The target was a GNAT family acetyltransferase from Bacillota.

Target sequence: MEDNMESIHESKNKFYIGVNEDEPIGLLNYHIEKDNLVIEHVYVTKALRGQELGVKLVERAVTYARENKLKIISNCSYADKVLTENNVYQDVL

Starting minibinder sequence: GPLLPPPSDEDVAEFERLVRFIARELSPRAALREMRSIGFDRLVRRNPGFRPVLERVEAELRARAN

Predicted starting complex, target first:
Amino acid sequence: MEDNMESIHESKNKFYIGVNEDEPIGLLNYHIEKDNLVIEHVYVTKALRGQELGVKLVERAVTYARENKLKIISNCSYADKVLTENNVYQDVL
Amino acid sequence: GPLLPPPSDEDVAEFERLVRFIARELSPRAALREMRSIGFDRLVRRNPGFRPVLERVEAELRARAN
């Protein structure tokens, strides 16, 4: 079961945490360019920073990339740090 | 890990707005489940200043579930 990922919802070109995409507590925006998932931005509401919600958003994008045979390019310094600090993401880089 | 600095009054108010938005948009059981999935219990361990807000809203949700 995907219980740990249930709090991360998908809508067009974004993954978000919250009850709807218009008022997210966390958000990852992306676009697809050829065979790449390009991460544009990762946002987490100030009150909840330091709780690894941004990591969960990036991991959700990794799962999506793996499922769709995409590589990840990050235009976001936060996401780039998450992806490169740990070699478990090498398969999508 | 170490506790985070105490939240400002503005941070507490923002947290309350977020938690109460969840509580209004979902049924009581679904709201409690969503809040646990997001990990608010872990958040308040590191940020005890948020605990009173979380406990109040959770109590309201449990009362509404009857």

All structures and effects on binding described here were computed, not measured.

The L43K mutant, modelled in complex with the target, appeared to be a weaker binder than the starting design. The substitution put a long, positively charged side chain in place of a leucine in the binder's third helix. Neither design could be placed reliably on the target, so no contact accounted for the difference. The starting design remained the incumbent.

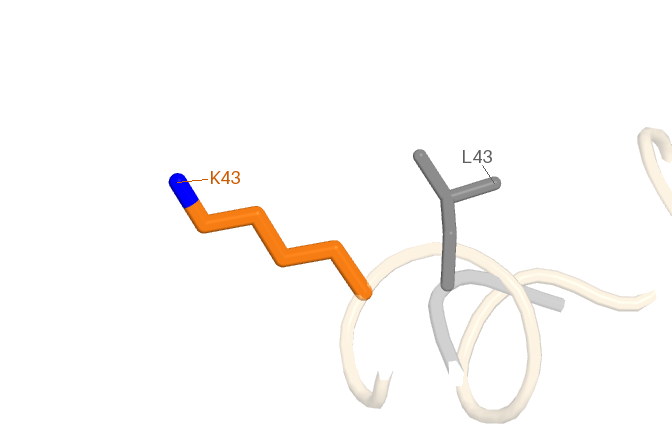
L43K, with the old binder laid onto the new pose, the old side chain in gray and the new in orange; target residues, blue in the close-ups, are here too distant to be drawn. Dashes in these pictures mark polar contacts in a single prediction; a bond that most other predictions lack is treated as absent in the text.

When I38M was made in the binder's second helix, predicted binding went down. Methionine kept the position hydrophobic but exchanged a stiff, branched side chain for a longer, flexible one. The arrangement of the complex was again uncertain before and after, leaving the cause open, and the substitution was dropped.

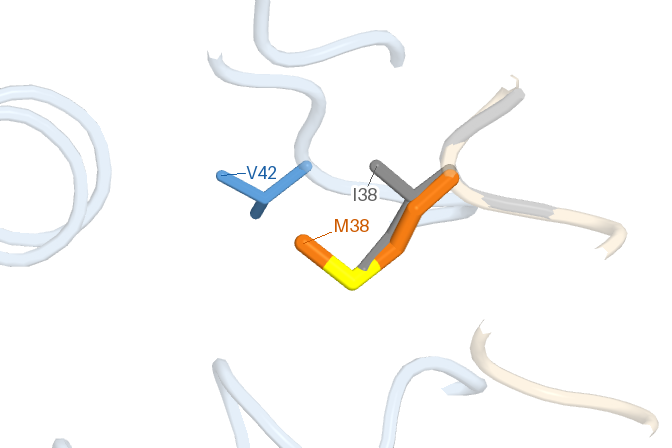
I38M, with the old binder laid onto the new pose and target V42 drawn.

Predicted affinity increased following L18I, with the incumbent as reference. The binder now took up a well-defined position, in which I18 of its first helix lay against target I25, T45 and L48. Leucine and isoleucine are the same size, but isoleucine branches closer to the backbone, and that shape probably fitted this largely nonpolar patch better. The mutant became the incumbent.

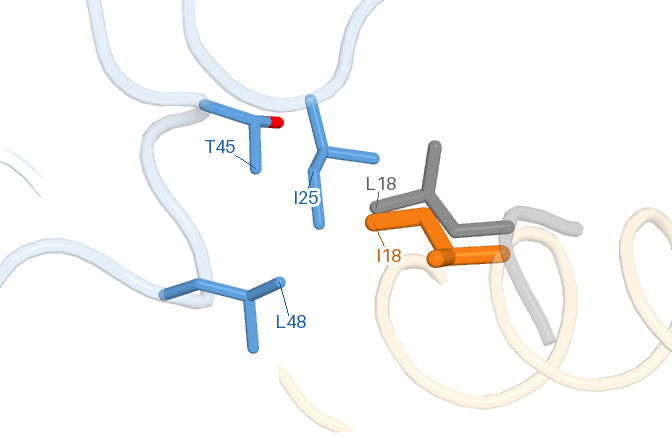
L18I beside target I25, T45 and L48.

The L43I mutant was modelled as a far stronger binder than the incumbent. In the third helix, leucine had rested on target L48; isoleucine instead lay against target Q51 and made a backbone hydrogen bond to it. Binder L4 also came against Q51, binder R42 formed a hydrogen bond with the Q51 backbone, and binder F50 met target A47. Binder I18 gave up target L48, and binder I38 gave up target I25.

A small change of shape thus seemed to have settled several parts of the binder around one target loop. L43I was carried forward with L18I.

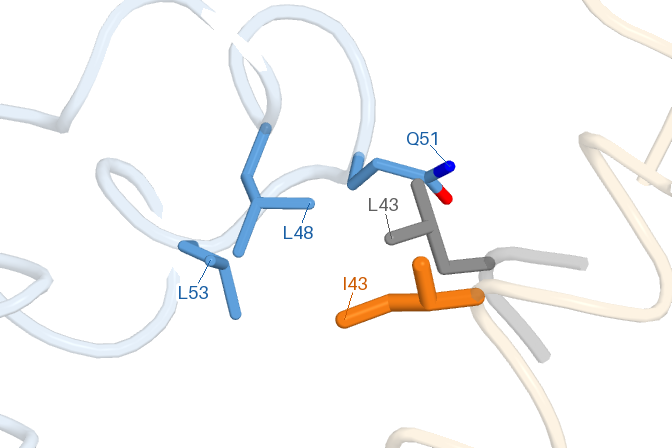
L43I with target L48, Q51 and L53.

With I38L in the second helix, computed binding fell. Isoleucine had been in contact with I17 on a target strand, whereas leucine lay against the small, polar target S7. A new contact between binder L4 and target G50 did not make up the difference. The likely cost was the loss of a well-matched hydrophobic pairing, and I38 was retained.

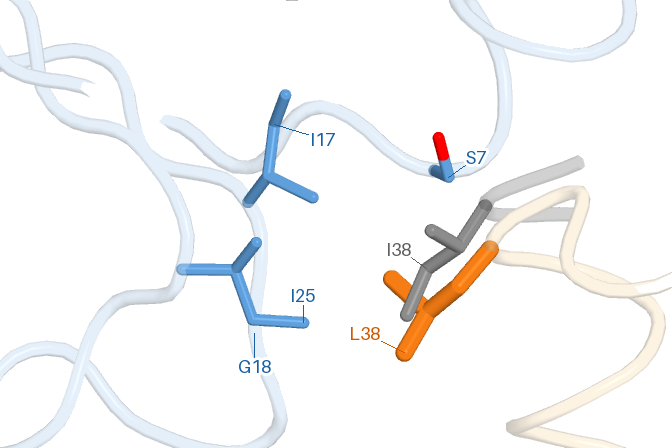
I38L among target S7, I17, G18 and I25.

Predicted affinity decreased sharply following I38S. Where the incumbent's isoleucine had rested on target I17, the serine mutant had no dependable placement on the target at all. Serine is short and polar and offers little surface to a hydrophobic partner, which suggested that the I17 contact helped to hold the binder in position. The incumbent stood.

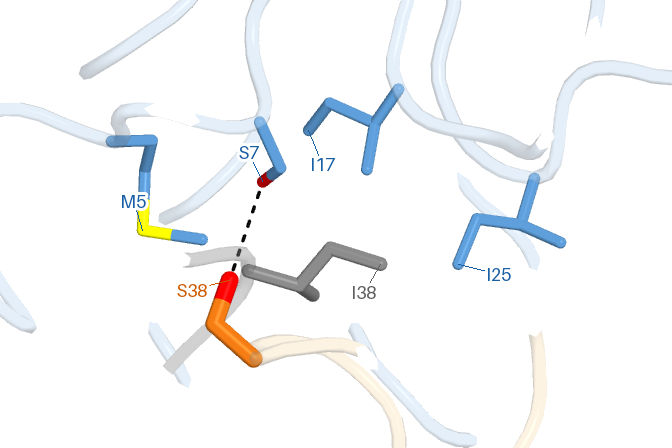
I38S with target M5, S7, I17 and I25.

In the modelled complex, the D11H mutant looked a far weaker binder. Aspartate in the first helix had formed a salt bridge with target K46 and touched target A47. Histidine lay against both residues but, being mostly neutral, could not replace the charge pairing, a plausible source of the decline. Binder S37 gained a hydrogen bond to the backbone of target S7, while binder R42 lost its bond to target Q51 and binder F50 left A47. The mutant was set aside.

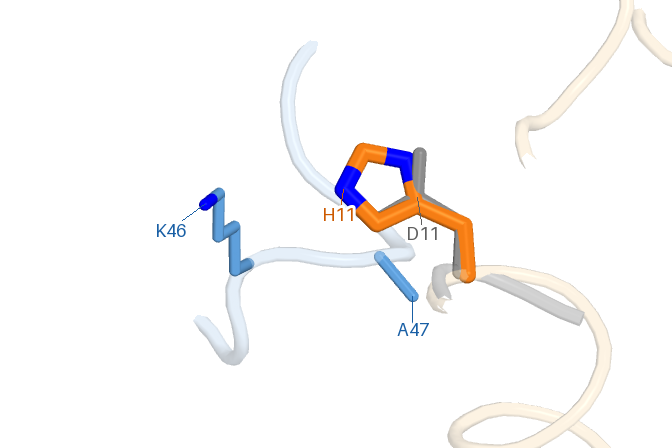
D11H beside target K46 and A47.

Making N47D in a binder loop lowered predicted binding. Both asparagine and aspartate only grazed target Q51, and the contacts that changed lay nearby: binder R46 gained a hydrogen bond to the backbone of target G50, but binder I43 lost its backbone hydrogen bond to Q51. The added negative charge may have altered how this segment met the target loop. It was not carried forward.

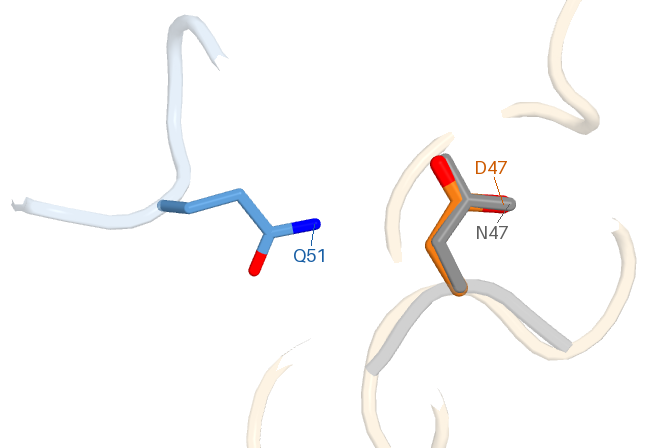
N47D with target Q51.

Relative to the incumbent, computed affinity decreased following D11P. The salt bridge to target K46 disappeared, and proline scarcely reached target A47. Binder I18 moved from target T45 to L48, and binder N47 gained a hydrogen bond to target Q51, but Q51 lost its contact with binder L4 and its backbone hydrogen bond with binder I43. Proline may have disturbed the first helix, although the feature it shared with histidine was the missing negative charge. D11 stayed.

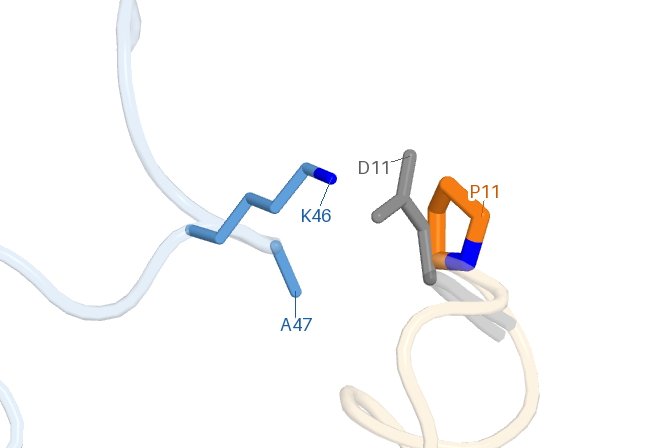
D11P with target K46 and A47.

The E14L mutant was predicted to be a weaker binder. From the first helix, glutamate had made hydrogen bonds to target T45 and to the backbone of target A47, while also lying against A47. Leucine preserved that packing, but its side chain cannot accept hydrogen bonds. This part of the target loop apparently called for a polar partner, and the incumbent kept E14.

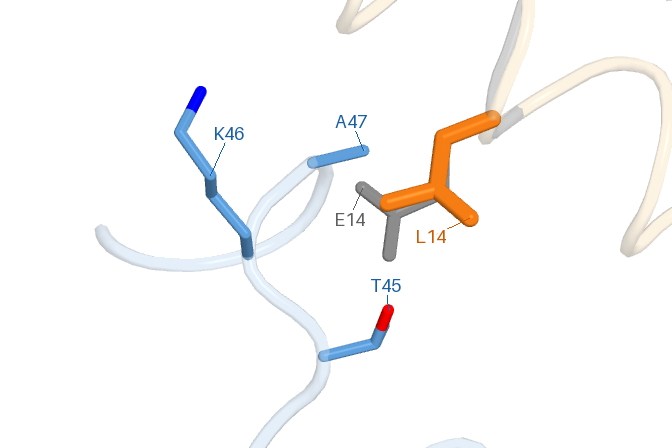
E14L beside target T45, K46 and A47.

When N47Q was introduced into the binder, predicted binding went up. Glutamine, like asparagine, made only glancing contact with target Q51, and binder R46 gained a hydrogen bond to the backbone of target G50. The aspartate mutant had gained the same bond while losing the one between binder I43 and Q51; here both were present. The longer, neutral amide may therefore have helped indirectly, through the placement of its neighbours. N47Q joined L18I+L43I in the incumbent.

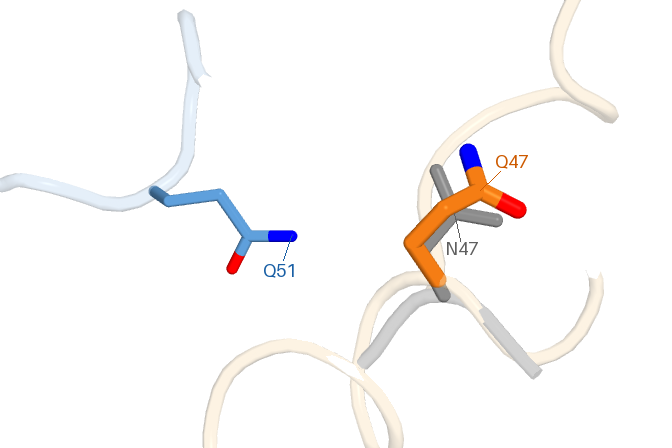
N47Q beside target Q51.

Predicted affinity was roughly maintained following E25Y, with the new incumbent as reference. Glutamate at the end of the first helix had leaned on target V19, and tyrosine kept that contact while extending to target N20. The added contact brought no evident benefit, suggesting a tolerant position where either side chain could cover V19. The incumbent was unchanged.

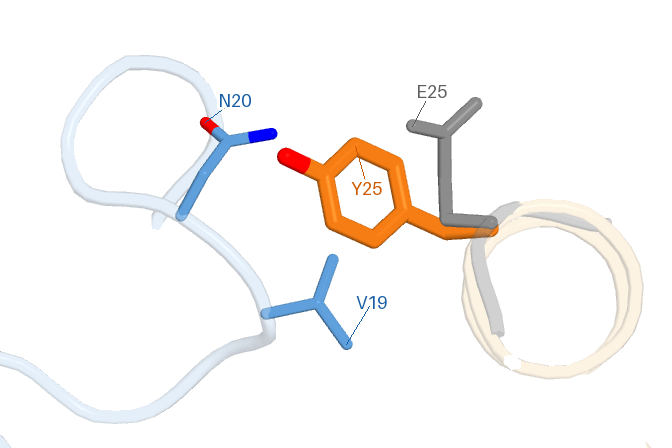
E25Y with target V19 and N20.

Modelled with the target, the I18Y mutant appeared to bind far more weakly. Isoleucine had fitted against target I25 and T45. Tyrosine kept I25 and formed a hydrogen bond with the backbone of target V19, but lost T45. The long aromatic side chain was probably a poor match for a site that distinguished even leucine from isoleucine, and the new bond did not compensate. I18 was kept.

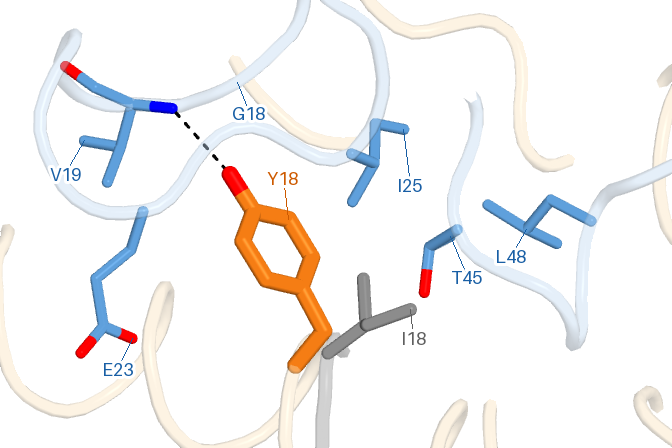
I18Y among target G18, V19, E23, I25, T45 and L48.

With I38V, computed binding dropped steeply. Valine branches as isoleucine does but is a carbon shorter, and it held no lasting contact with I17 or any other target residue. The binder shifted on the target: its S37 lost a backbone hydrogen bond to target S7, and its F50 left target L48. Taken with the other replacements here, this implied that both reach and branching mattered. The incumbent retained isoleucine.

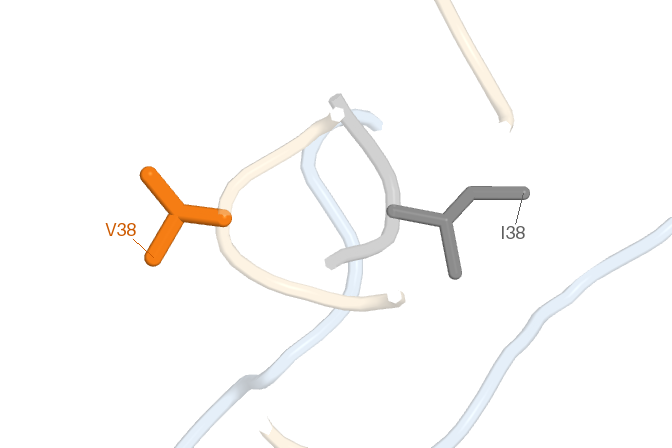
I38V, with the old binder laid onto the new pose and no target residue near enough to be drawn.

Expected affinity decreased following L4E. Leucine, in a loop near the binder's amino terminus, had lain against target Q51, whereas glutamate merely brushed target G50 and Q51. The backbone hydrogen bond between binder I43 and Q51 was also lost. A charged side chain tends to favor water, and it may have removed the support that leucine gave to Q51. The substitution was discarded.

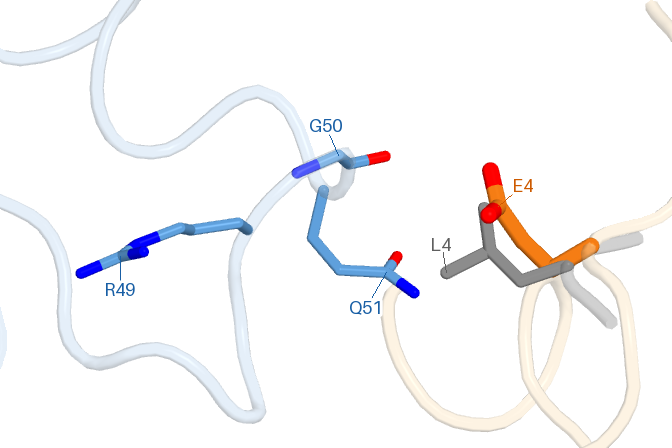
L4E with target R49, G50 and Q51.

The E34M mutant, as modelled, seemed much the same as a binder. Glutamate in the second helix had made a hydrogen bond to target H9; methionine instead settled against target G18 and V19, and binder S37 lost its backbone hydrogen bond to target S7. New nonpolar contact may have roughly balanced the lost polar interactions. The incumbent was not displaced.

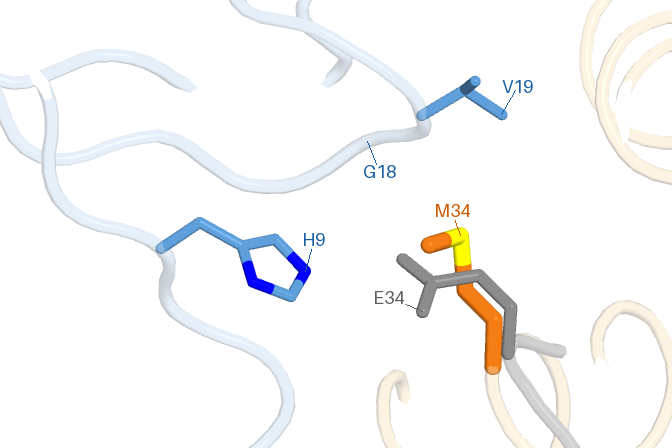
E34M beside target H9, G18 and V19.

When D41H was made in the third helix, predicted binding fell greatly. Aspartate had made no persistent contact with the target, yet the histidine mutant could no longer be positioned reliably. The contacts did not explain this. One possibility was that aspartate stabilized the binder's own structure, as it often does near the start of a helix. D41 was retained.

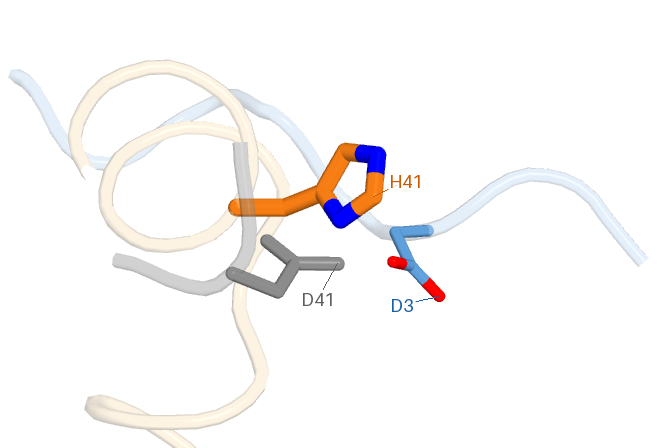
D41H, with the mutant laid onto the earlier design's pose and target D3 drawn.

The best design overall was L18I+L43I+N47Q, which had a confidently modelled interface and was predicted to bind far better than the starting design.

Its sequence was: GPLLPPPSDEDVAEFERIVRFIARELSPRAALREMRSIGFDRIVRRQPGFRPVLERVEAELRARAN

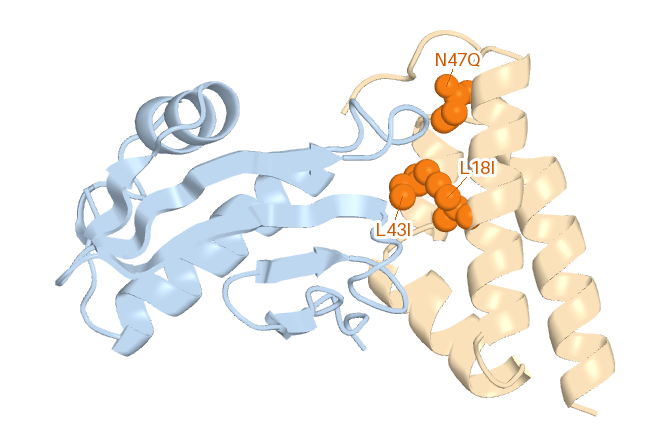
The whole final complex, with the target in pale blue, the binder in pale orange and the side chains of L18I+L43I+N47Q as orange spheres.

The predictions favored a binder that met this target with precisely shaped aliphatic side chains. Isoleucine was preferred at binder position 18, against target I25 and T45; at 38, against target I17; and at 43, against target Q51. Even leucine fared worse at each. Around them, binder F15 and F50 covered target L48, and binder F21, I22 and L26 gathered on target V19, although none of these was varied.

Along the target loop from T45 to Q51, the predictions favored acidic residues at binder position 11, to pair with target K46, and at 14, to accept hydrogen bonds from target T45 and the A47 backbone. At the loop's other end they favored leucine at binder position 4 and neutral glutamine at 47, a combination in which binder I43 and R46 were hydrogen bonded to target Q51 and G50, respectively. Binder positions 25 and 34 tolerated the more hydrophobic residues tried, without gain.

On the same computed evidence, the changes to avoid in the binder were a bulky aromatic at 18, a shorter or differently branched side chain at 38, negative charge at 4 or 47, lysine at 43, and loss of the acidic residues at 11 and 14. Aspartate at 41 was also better kept than exchanged for histidine, despite having no steady partner on the target.